Engineer: The binder covers a helical face of a toxin from Alphaproteobacteria, where charged and aromatic side chains mix, along with a neighbouring strand and loop.

The target sequence: MAEYRLSERTRADLIDIYDFTESRFGKYQAEAYYAGLIRSFGLLADFPLIGQQVDELAAGYRRFRFQSHLIFYTVQPDHVEIRAILHGAQDIRPQLFD

The starting antibody Fv: VH: EVQLVESGGGLVQPGGSLRLSCAASGFTISKYDMSWVRQAPGKGLEWVSLIFKSGYNKYYADSVKGRFTISRDNSKNTLYLQMNSLRAEDTAVYYCAREERLEDKSGFGVWGQGTLVTVSS VL: DIQMTQSPSSLSASVGDRVTITCQASQDVKKILNWYQQKPGKAPKLLIYDASKLHTGVPSRFSGSGSGTDFTFTISSLQPEDIATYYCQQGSAFPFTFGQGTKVEIK

The predicted pose of the binder on its target:
Amino acid sequence: MAEYRLSERTRADLIDIYDFTESRFGKYQAEAYYAGLIRSFGLLADFPLIGQQVDELAAGYRRFRFQSHLIFYTVQPDHVEIRAILHGAQDIRPQLFD
Amino acid sequence: EVQLVESGGGLVQPGGSLRLSCAASGFTISKYDMSWVRQAPGKGLEWVSLIFKSGYNKYYADSVKGRFTISRDNSKNTLYLQMNSLRAEDTAVYYCAREERLEDKSGFGVWGQGTLVTVSS
Amino acid sequence: DIQMTQSPSSLSASVGDRVTITCQASQDVKKILNWYQQKPGKAPKLLIYDASKLHTGVPSRFSGSGSGTDFTFTISSLQPEDIATYYCQQGSAFPFTFGQGTKVEIK
Repeated sequence: MAEYRLSERTRADLIDIYDFTESRFGKYQAEAYYAGLIRSFGLLADFPLIGQQVDELAAGYRRFRFQSHLIFYTVQPDHVEIRAILHGAQDIRPQLFD
Repeated sequence: EVQLVESGGGLVQPGGSLRLSCAASGFTISKYDMSWVRQAPGKGLEWVSLIFKSGYNKYYADSVKGRFTISRDNSKNTLYLQMNSLRAEDTAVYYCAREERLEDKSGFGVWGQGTLVTVSS
Repeated sequence: DIQMTQSPSSLSASVGDRVTITCQASQDVKKILNWYQQKPGKAPKLLIYDASKLHTGVPSRFSGSGSGTDFTFTISSLQPEDIATYYCQQGSAFPFTFGQGTKVEIK
């Protein structure tokens, strides 16, 4: 079975996204958005090469868009590692991936 | 009780750098999203930057992207704004502000007094 | 970016008058619209959040209404201490943006 794993940074990103979404749009929207992110991780596990290569930001990284957010991940031998979830409006630079 | 106090403003030449500090007391900044908002003399308010409570997620106005960096030090209960490549249009009073976060609340409910940054030859 | 436009830019009114300020967003901001009061030389204070909800400790003469793109802020009976500039601000999308402000003076 295809697997995904979340970095510590990604777990913090999920909390930030949930809290922001809940405060602005309510609990139902926050839960729906969170579920959509989780489904995207499953999709990336099933199709590891579907995201765009972004080696210029960080070597070996791929990017996949879910609505307003970009999911950054790396492909490992037996899973995908979800490295960060960044809002598209952020200033996304290589220094974010150190 | 709840208070934010900015410091680090002053006179600086174009192209220079300055670091603003915002010391919080009466609450723990690690539980809140924090922003910088500025106001040029005689002008309105302009949102500058926000950092989420995790410290990882940061947002900037287009006018400051690439030049300003927001950060926090939770052990010092302090928010920072590093300003590089300063321009005359960055002249403003800089406020730090706390986003109100209880169920269903939003908006900037706690503000500091502001610190003046003047960028002039 | 979502542009916020306030009307009027300034107004003069007598104590006891009803004062109305409008704010128009260039895009739908739902109800994520806040109102601030700023007195000269002071930091802004939050009055209204989410279009119509009073922030803690705000007198009930202040109110707000609207959703989407058109919002109204009202002072039901203007008091001398209400001399200030008032700003709307959307928090729906980054970058957050403020209206240009409305200066309220006493005749």

Analyst: Every structure and binding effect we discuss is a computational prediction, not a measurement. Binder residues are marked heavy or light, and numbering is sequential along each chain. Each mutant is built on and compared with the incumbent, the best design so far.

Engineer: Classify heavy S106→D, in CDR-H3: is it predicted to be affinity-enhancing, affinity-reducing, or neutral?

Analyst: Predicted neutral, so the starting design stays. Serine and aspartate both only graze target R24, and the new charge forms no salt bridge. Light I32 picks up a contact with target F25, without evident benefit.

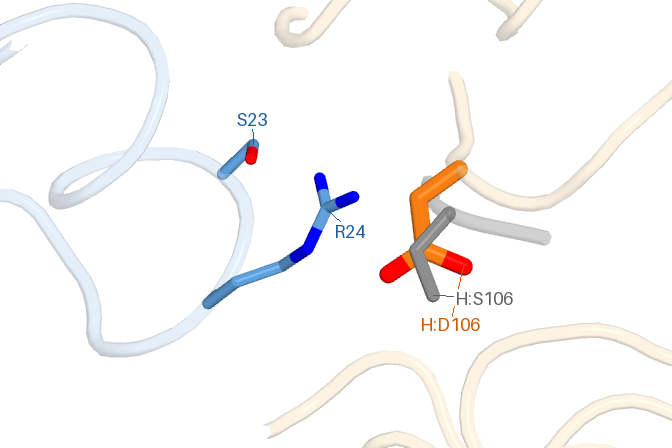
Heavy S106→D near target S23 and R24, with the old side chain gray, the new one orange and target residues blue. Each close-up shows one of several predicted models, with close polar atoms joined by dashes; only those that persist from model to model count as bonds in the text.

Engineer: With light F96→R, in CDR-L3, what would you anticipate for binding?

Analyst: A large predicted decline. The phenylalanine rests against target F20, and the mutant has no reliable pose. A charged side chain probably replaces that aromatic contact poorly, especially near the positive target R24.

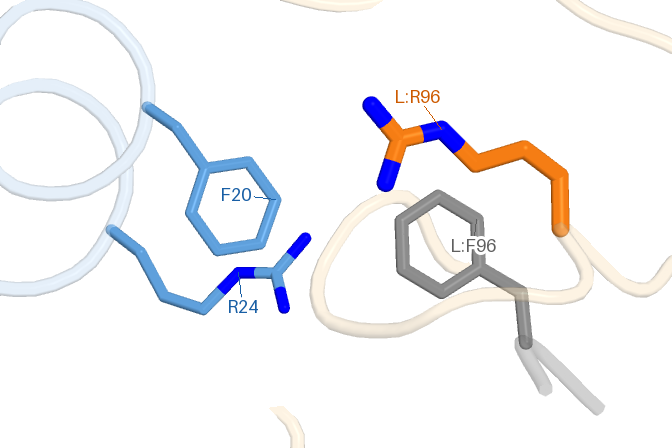
Light F96→R with target F20 and R24.

Engineer: Is heavy Y56→A, in CDR-H2, expected to enhance or reduce affinity?

Analyst: It is expected to reduce it sharply. Tyrosine lies against target R9 and A12. Alanine still touches R9 and adds a backbone hydrogen bond to it, but loses A12, suggesting that the ring's broad coverage matters.

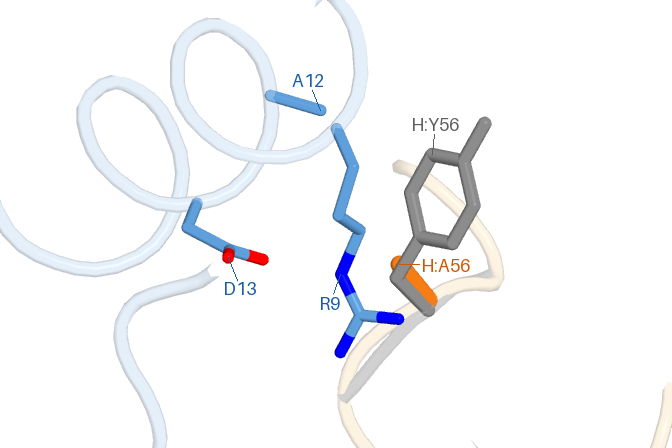
Heavy Y56→A with target R9, A12 and D13.

Engineer: Evaluate heavy R101→K, in CDR-H3: a better, worse, or equivalent predicted binder?

Analyst: Equivalent, as modelled, and arginine stays. It touches target D19 and hydrogen-bonds to its backbone, while lysine makes no lasting contact. Those interactions appear to contribute little.

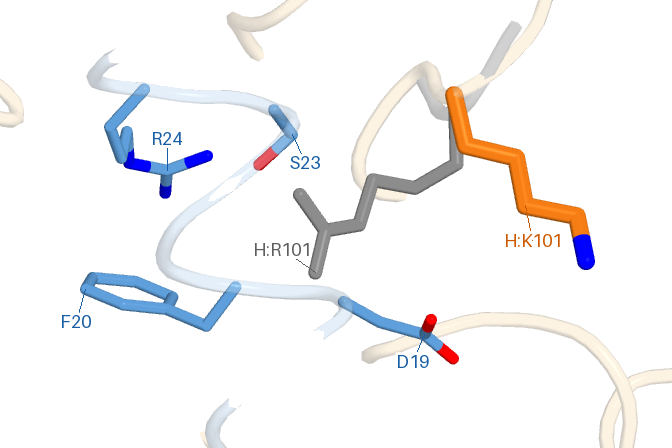
Heavy R101→K with target D19, F20, S23 and R24.

Engineer: Should I expect heavy F52→M, in CDR-H2, to boost binding?

Analyst: Yes, a boost is predicted, and this mutant becomes the incumbent. Both side chains sit against target D16 and F20, so the contacts alone don't explain it. Flexible methionine may fit there more comfortably than a rigid ring.

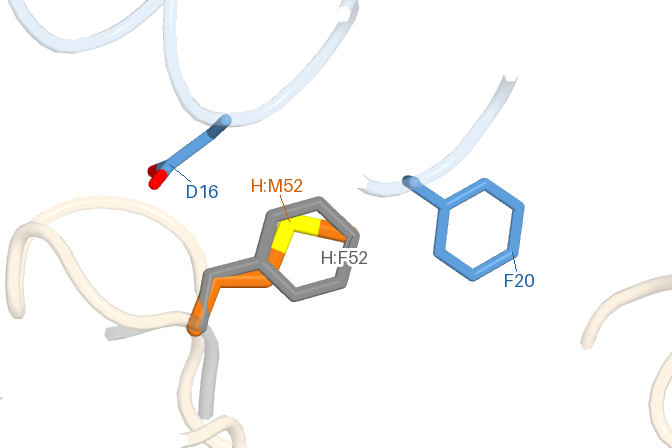
Heavy F52→M with target D16 and F20.

Engineer: How would you classify light F94→Y, in CDR-L3?

Analyst: Affinity-reducing, by prediction. Either ring meets target F20, leaving the cause unclear. The added hydroxyl may be partly buried without a hydrogen-bond partner.

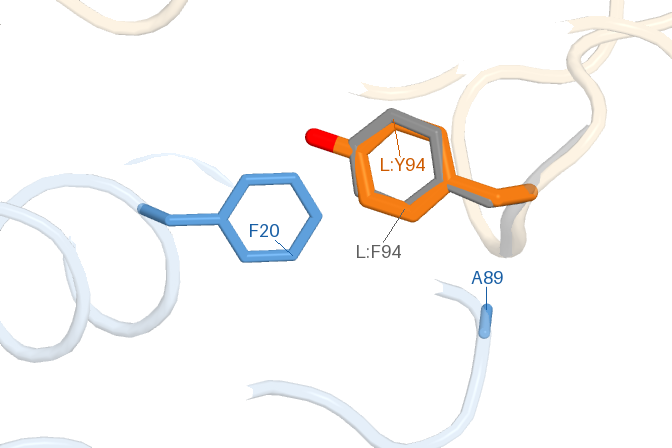
Light F94→Y with target F20 and A89.

Engineer: What would you anticipate from heavy N57→D, in CDR-H2?

Analyst: A steep decline in computed binding. Asparagine hydrogen-bonds to target D13, D16 and Q90, whereas the mutant cannot be placed with confidence. Aspartate lacks the amide's donor group and would probably repel the two target acids.

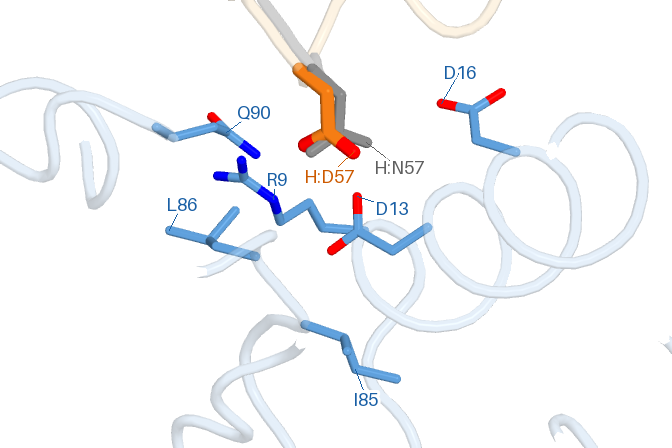
Heavy N57→D with target R9, D13, D16, I85, L86 and Q90.

Engineer: Is heavy K58→Y, next along that loop, expected to be enhancing or reducing?

Analyst: Expected to be reducing. Lysine only brushes target Q90, while tyrosine reaches target L96. Heavy Y56 gains a backbone hydrogen bond to target R9, but light K30 leaves target F25. New contacts need not add up to a better interface.

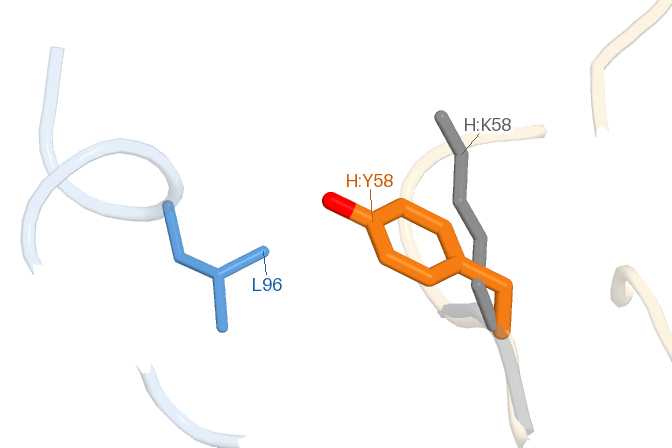
Heavy K58→Y with target L96.

Engineer: Evaluate heavy K53→Y + heavy S54→H + heavy N57→S + heavy R101→F, across CDR-H2 and CDR-H3.

Analyst: A far worse predicted binder, with no trustworthy pose. In the incumbent, heavy K53 forms a salt bridge with target D19, heavy S54 and N57 both hydrogen-bond to target D16, and heavy R101 leans on target F20. Disrupting that polar network plausibly hurts, though no single substitution can be blamed.

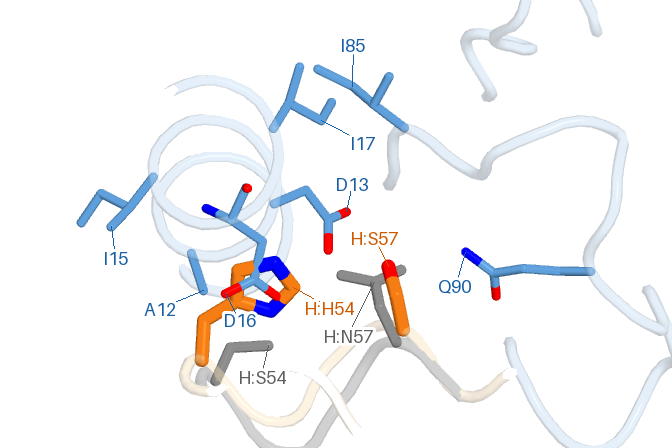
Heavy N57→S + heavy S54→H, laid onto the earlier design's pose, with target A12, D13, I15, D16, I17, I85 and Q90.

Engineer: Should I expect a boost from light S92→A, in CDR-L3?

Analyst: No, expect no change, and serine stays. Both residues only skim target F25, so the hydroxyl seems dispensable.

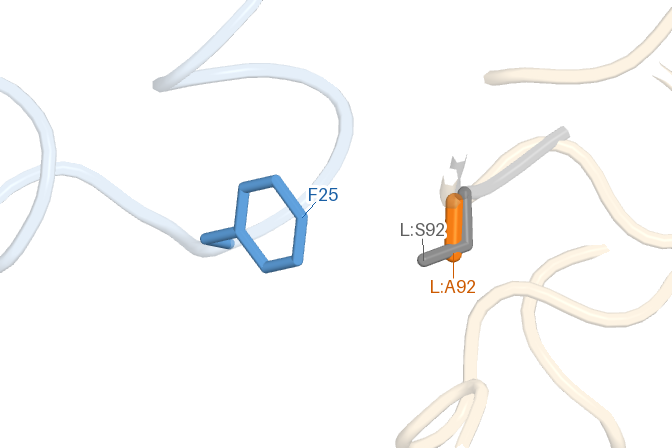
Light S92→A with target F25.

Engineer: Classify heavy S54→I + heavy Y56→H + heavy Y59→W + light F94→L, across CDR-H2 and CDR-L3.

Analyst: Predicted to be strongly affinity-reducing, and no dependable pose emerges. The original serine hydrogen-bonds to target D16, the tyrosines cover target R9, A12, H87, A89 and Q90, and the phenylalanine meets target F20. With all of these altered together, their effects cannot be separated.

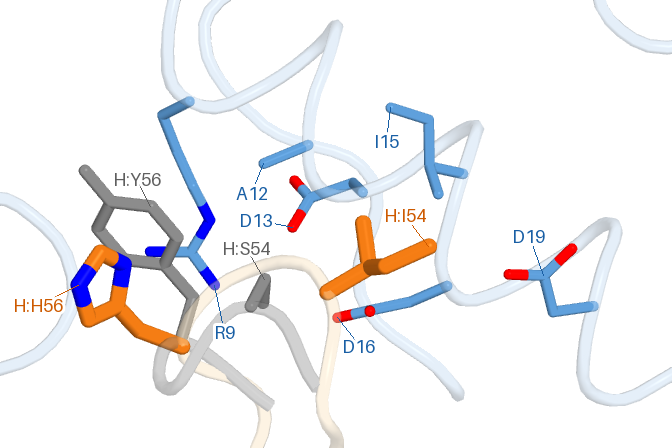
Heavy S54→I + heavy Y56→H, laid onto the earlier design's pose, with target R9, A12, D13, I15, D16 and D19.

Engineer: What outcome would you anticipate for heavy Y59→L alone?

Analyst: A large decline in modelled binding. Leucine still touches target H87, A89 and Q90 but loses the hydrogen bond to Q90. New contacts from heavy Y60 to target A89 and D91, and from heavy K65 to target G88, don't compensate. The ring, its hydroxyl, or both seem important.

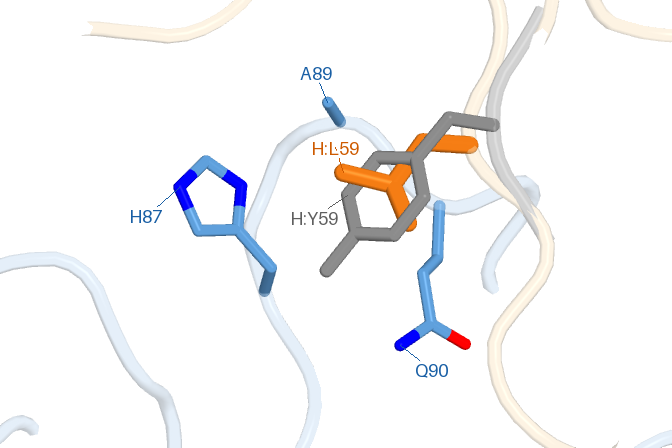
Heavy Y59→L with target H87, A89 and Q90.

Engineer: Is heavy S106→A expected to be enhancing or reducing?

Analyst: Expected to be neither, so the incumbent holds. Its serine has no stable contact, and alanine scarcely reaches target S23 and R24. As with aspartate, the position looks peripheral.

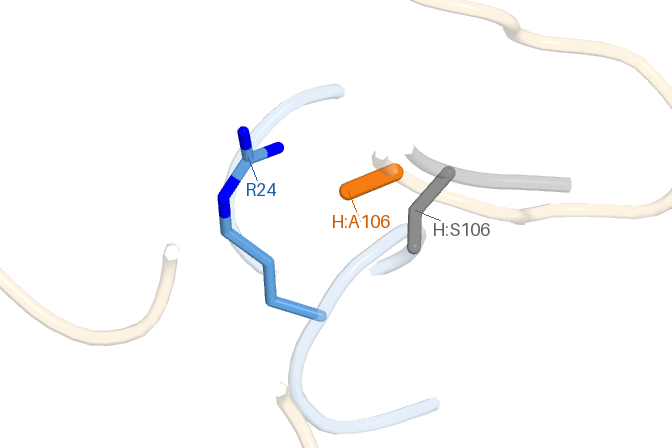
Heavy S106→A with target R24.

Engineer: Evaluate heavy R101→F: better, worse, or equivalent?

Analyst: Equivalent in predicted binding, and not carried forward. Arginine rests on target F20, while phenylalanine lies against target S23 and R24. This tolerance suggests that the earlier combination containing it suffers mainly from its CDR-H2 substitutions.

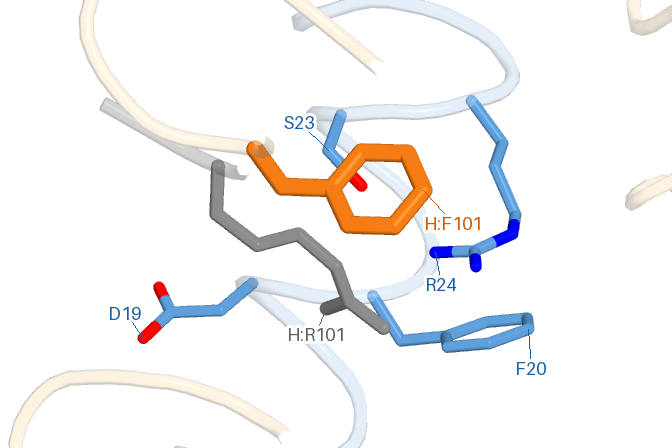
Heavy R101→F with target D19, F20, S23 and R24.

Engineer: Should I expect light I32→V, in CDR-L1, to boost binding?

Analyst: Yes, expect a boost, and this is the new incumbent. Isoleucine touches target R24, while valine touches both R24 and F25. The shorter side chain may let the loop settle closer to the helix.

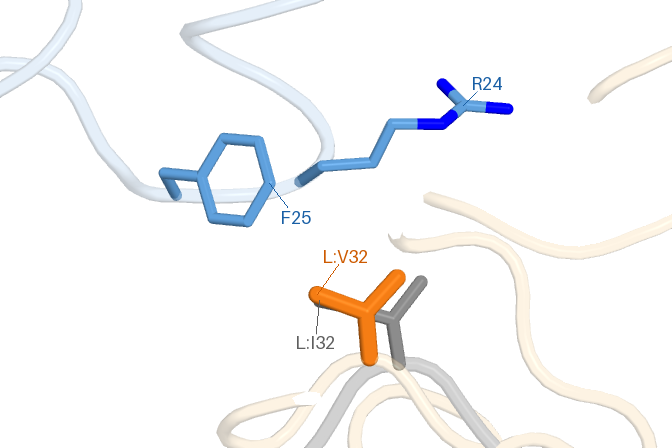
Light I32→V with target R24 and F25.

Engineer: Classify heavy E99→D + heavy S106→A + light G91→D + light S92→A, across CDR-H3 and CDR-L3.

Analyst: Predicted affinity-enhancing, and all four enter the incumbent. Heavy D99 preserves the salt bridge to target R24, and light D91 adds another while keeping glycine's backbone hydrogen bond to it. Both alanines make marginal contact at most. Hydrogen bonds also appear from heavy N57 to target R9, and from heavy K65 and R101 to the backbones of target A89 and S23, respectively. Since each alanine alone is neutral in an earlier incumbent, the acids are the likelier cause, but neither is isolated.

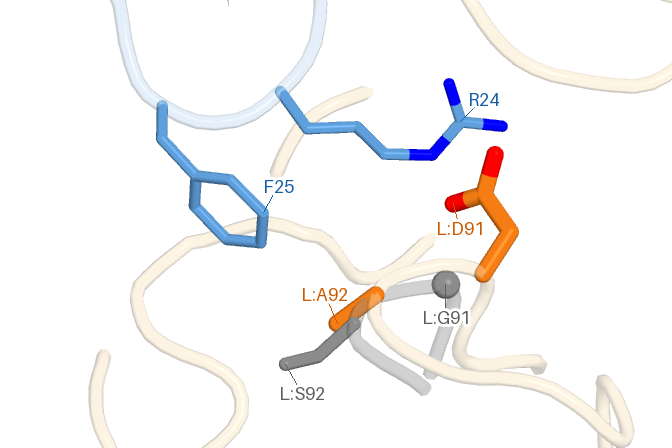
Light G91→D + light S92→A with target R24 and F25.

Engineer: What would you anticipate with heavy Y59→Q?

Analyst: A predicted decline. Glutamine hardly reaches target H87 and Q90 and loses tyrosine's hydrogen bond. Nearby, heavy K53 gains a salt bridge to target D16 but loses packing against D19, heavy S54 loses its backbone bond to target D16, and heavy N57 lets go of target R9. Polarity alone apparently cannot replace the tyrosine.

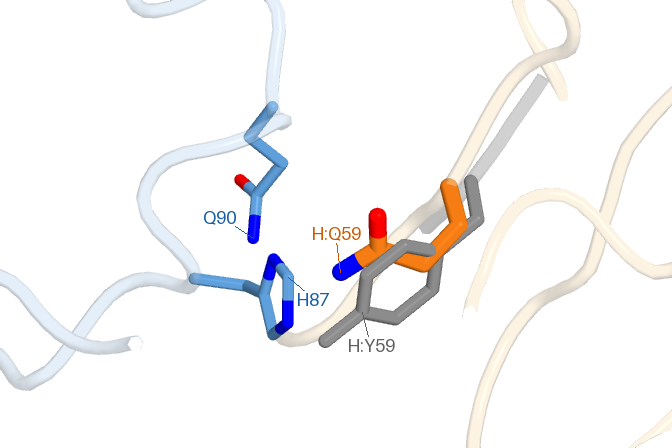
Heavy Y59→Q with target H87 and Q90.

Engineer: Is heavy S54→K + heavy R101→S + light D91→Y + light F96→Y expected to be enhancing or reducing?

Analyst: Expected to be strongly reducing. Heavy K54 lies along target A12, I15 and D16 without serine's hydrogen bonds, and heavy S101 largely withdraws from target S23 and R24. Light Y91 keeps the backbone bond to target R24 but trades the salt bridge for packing. Light Y96 hydrogen-bonds to that arginine instead of covering target F20, and heavy N57 loses target R9. Any of these losses could contribute.

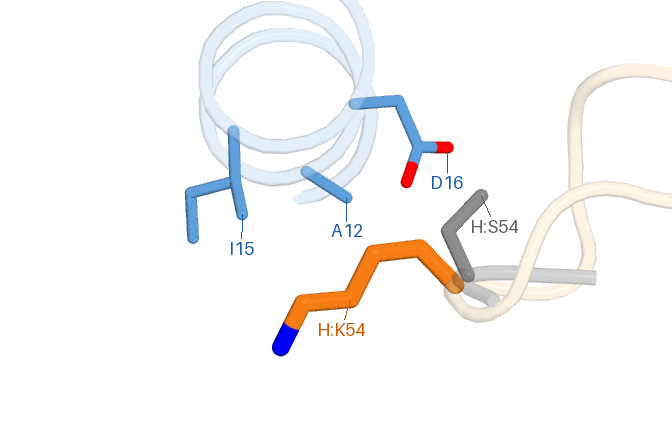
Heavy S54→K with target A12, I15 and D16.

Engineer: Which design comes out best overall?

Analyst: The one carrying heavy F52→M + heavy E99→D + heavy S106→A + light I32→V + light G91→D + light S92→A. It is predicted to bind far better than the start, with a confidently modelled interface.

Its sequence: VH: EVQLVESGGGLVQPGGSLRLSCAASGFTISKYDMSWVRQAPGKGLEWVSLIMKSGYNKYYADSVKGRFTISRDNSKNTLYLQMNSLRAEDTAVYYCARDERLEDKAGFGVWGQGTLVTVSS VL: DIQMTQSPSSLSASVGDRVTITCQASQDVKKVLNWYQQKPGKAPKLLIYDASKLHTGVPSRFSGSGSGTDFTFTISSLQPEDIATYYCQQDAAFPFTFGQGTKVEIK

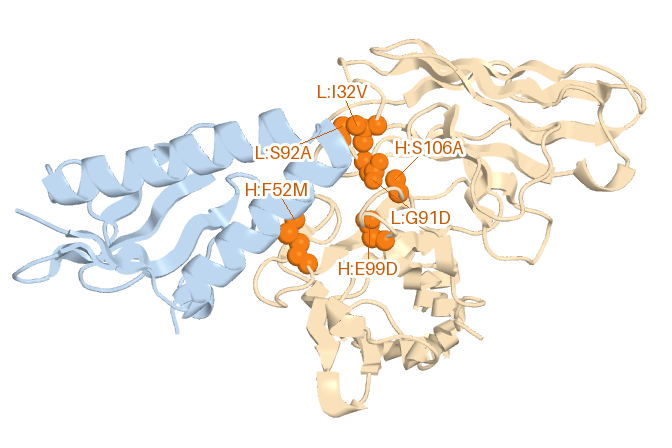
The whole final complex, with the target pale blue, the binder pale orange and side chains that differ from the start as orange spheres.

Engineer: What does this target want from a binder?

Analyst: Along the acidic stretch of target D13, D16 and D19, the predictions favor hydrogen-bond donors at heavy S54 and N57 and a positive charge at heavy K53, though only the asparagine is examined alone. They favor tyrosines on either side, heavy Y56 over target R9 and A12, and heavy Y59 over target H87 and Q90.

Around target F20, they favor nonpolar packing from heavy M52 and light F94 and F96. Target R24 appears to suit the paired acids heavy D99 and light D91, with compact light V32 against it and target F25. Heavy positions 101 and 106 and light position 92 tolerate the single substitutions seen here.

The predictions argue against an acid at heavy 57, smaller replacements for either tyrosine, and added charge or hydroxyl groups at the light-chain positions facing target F20.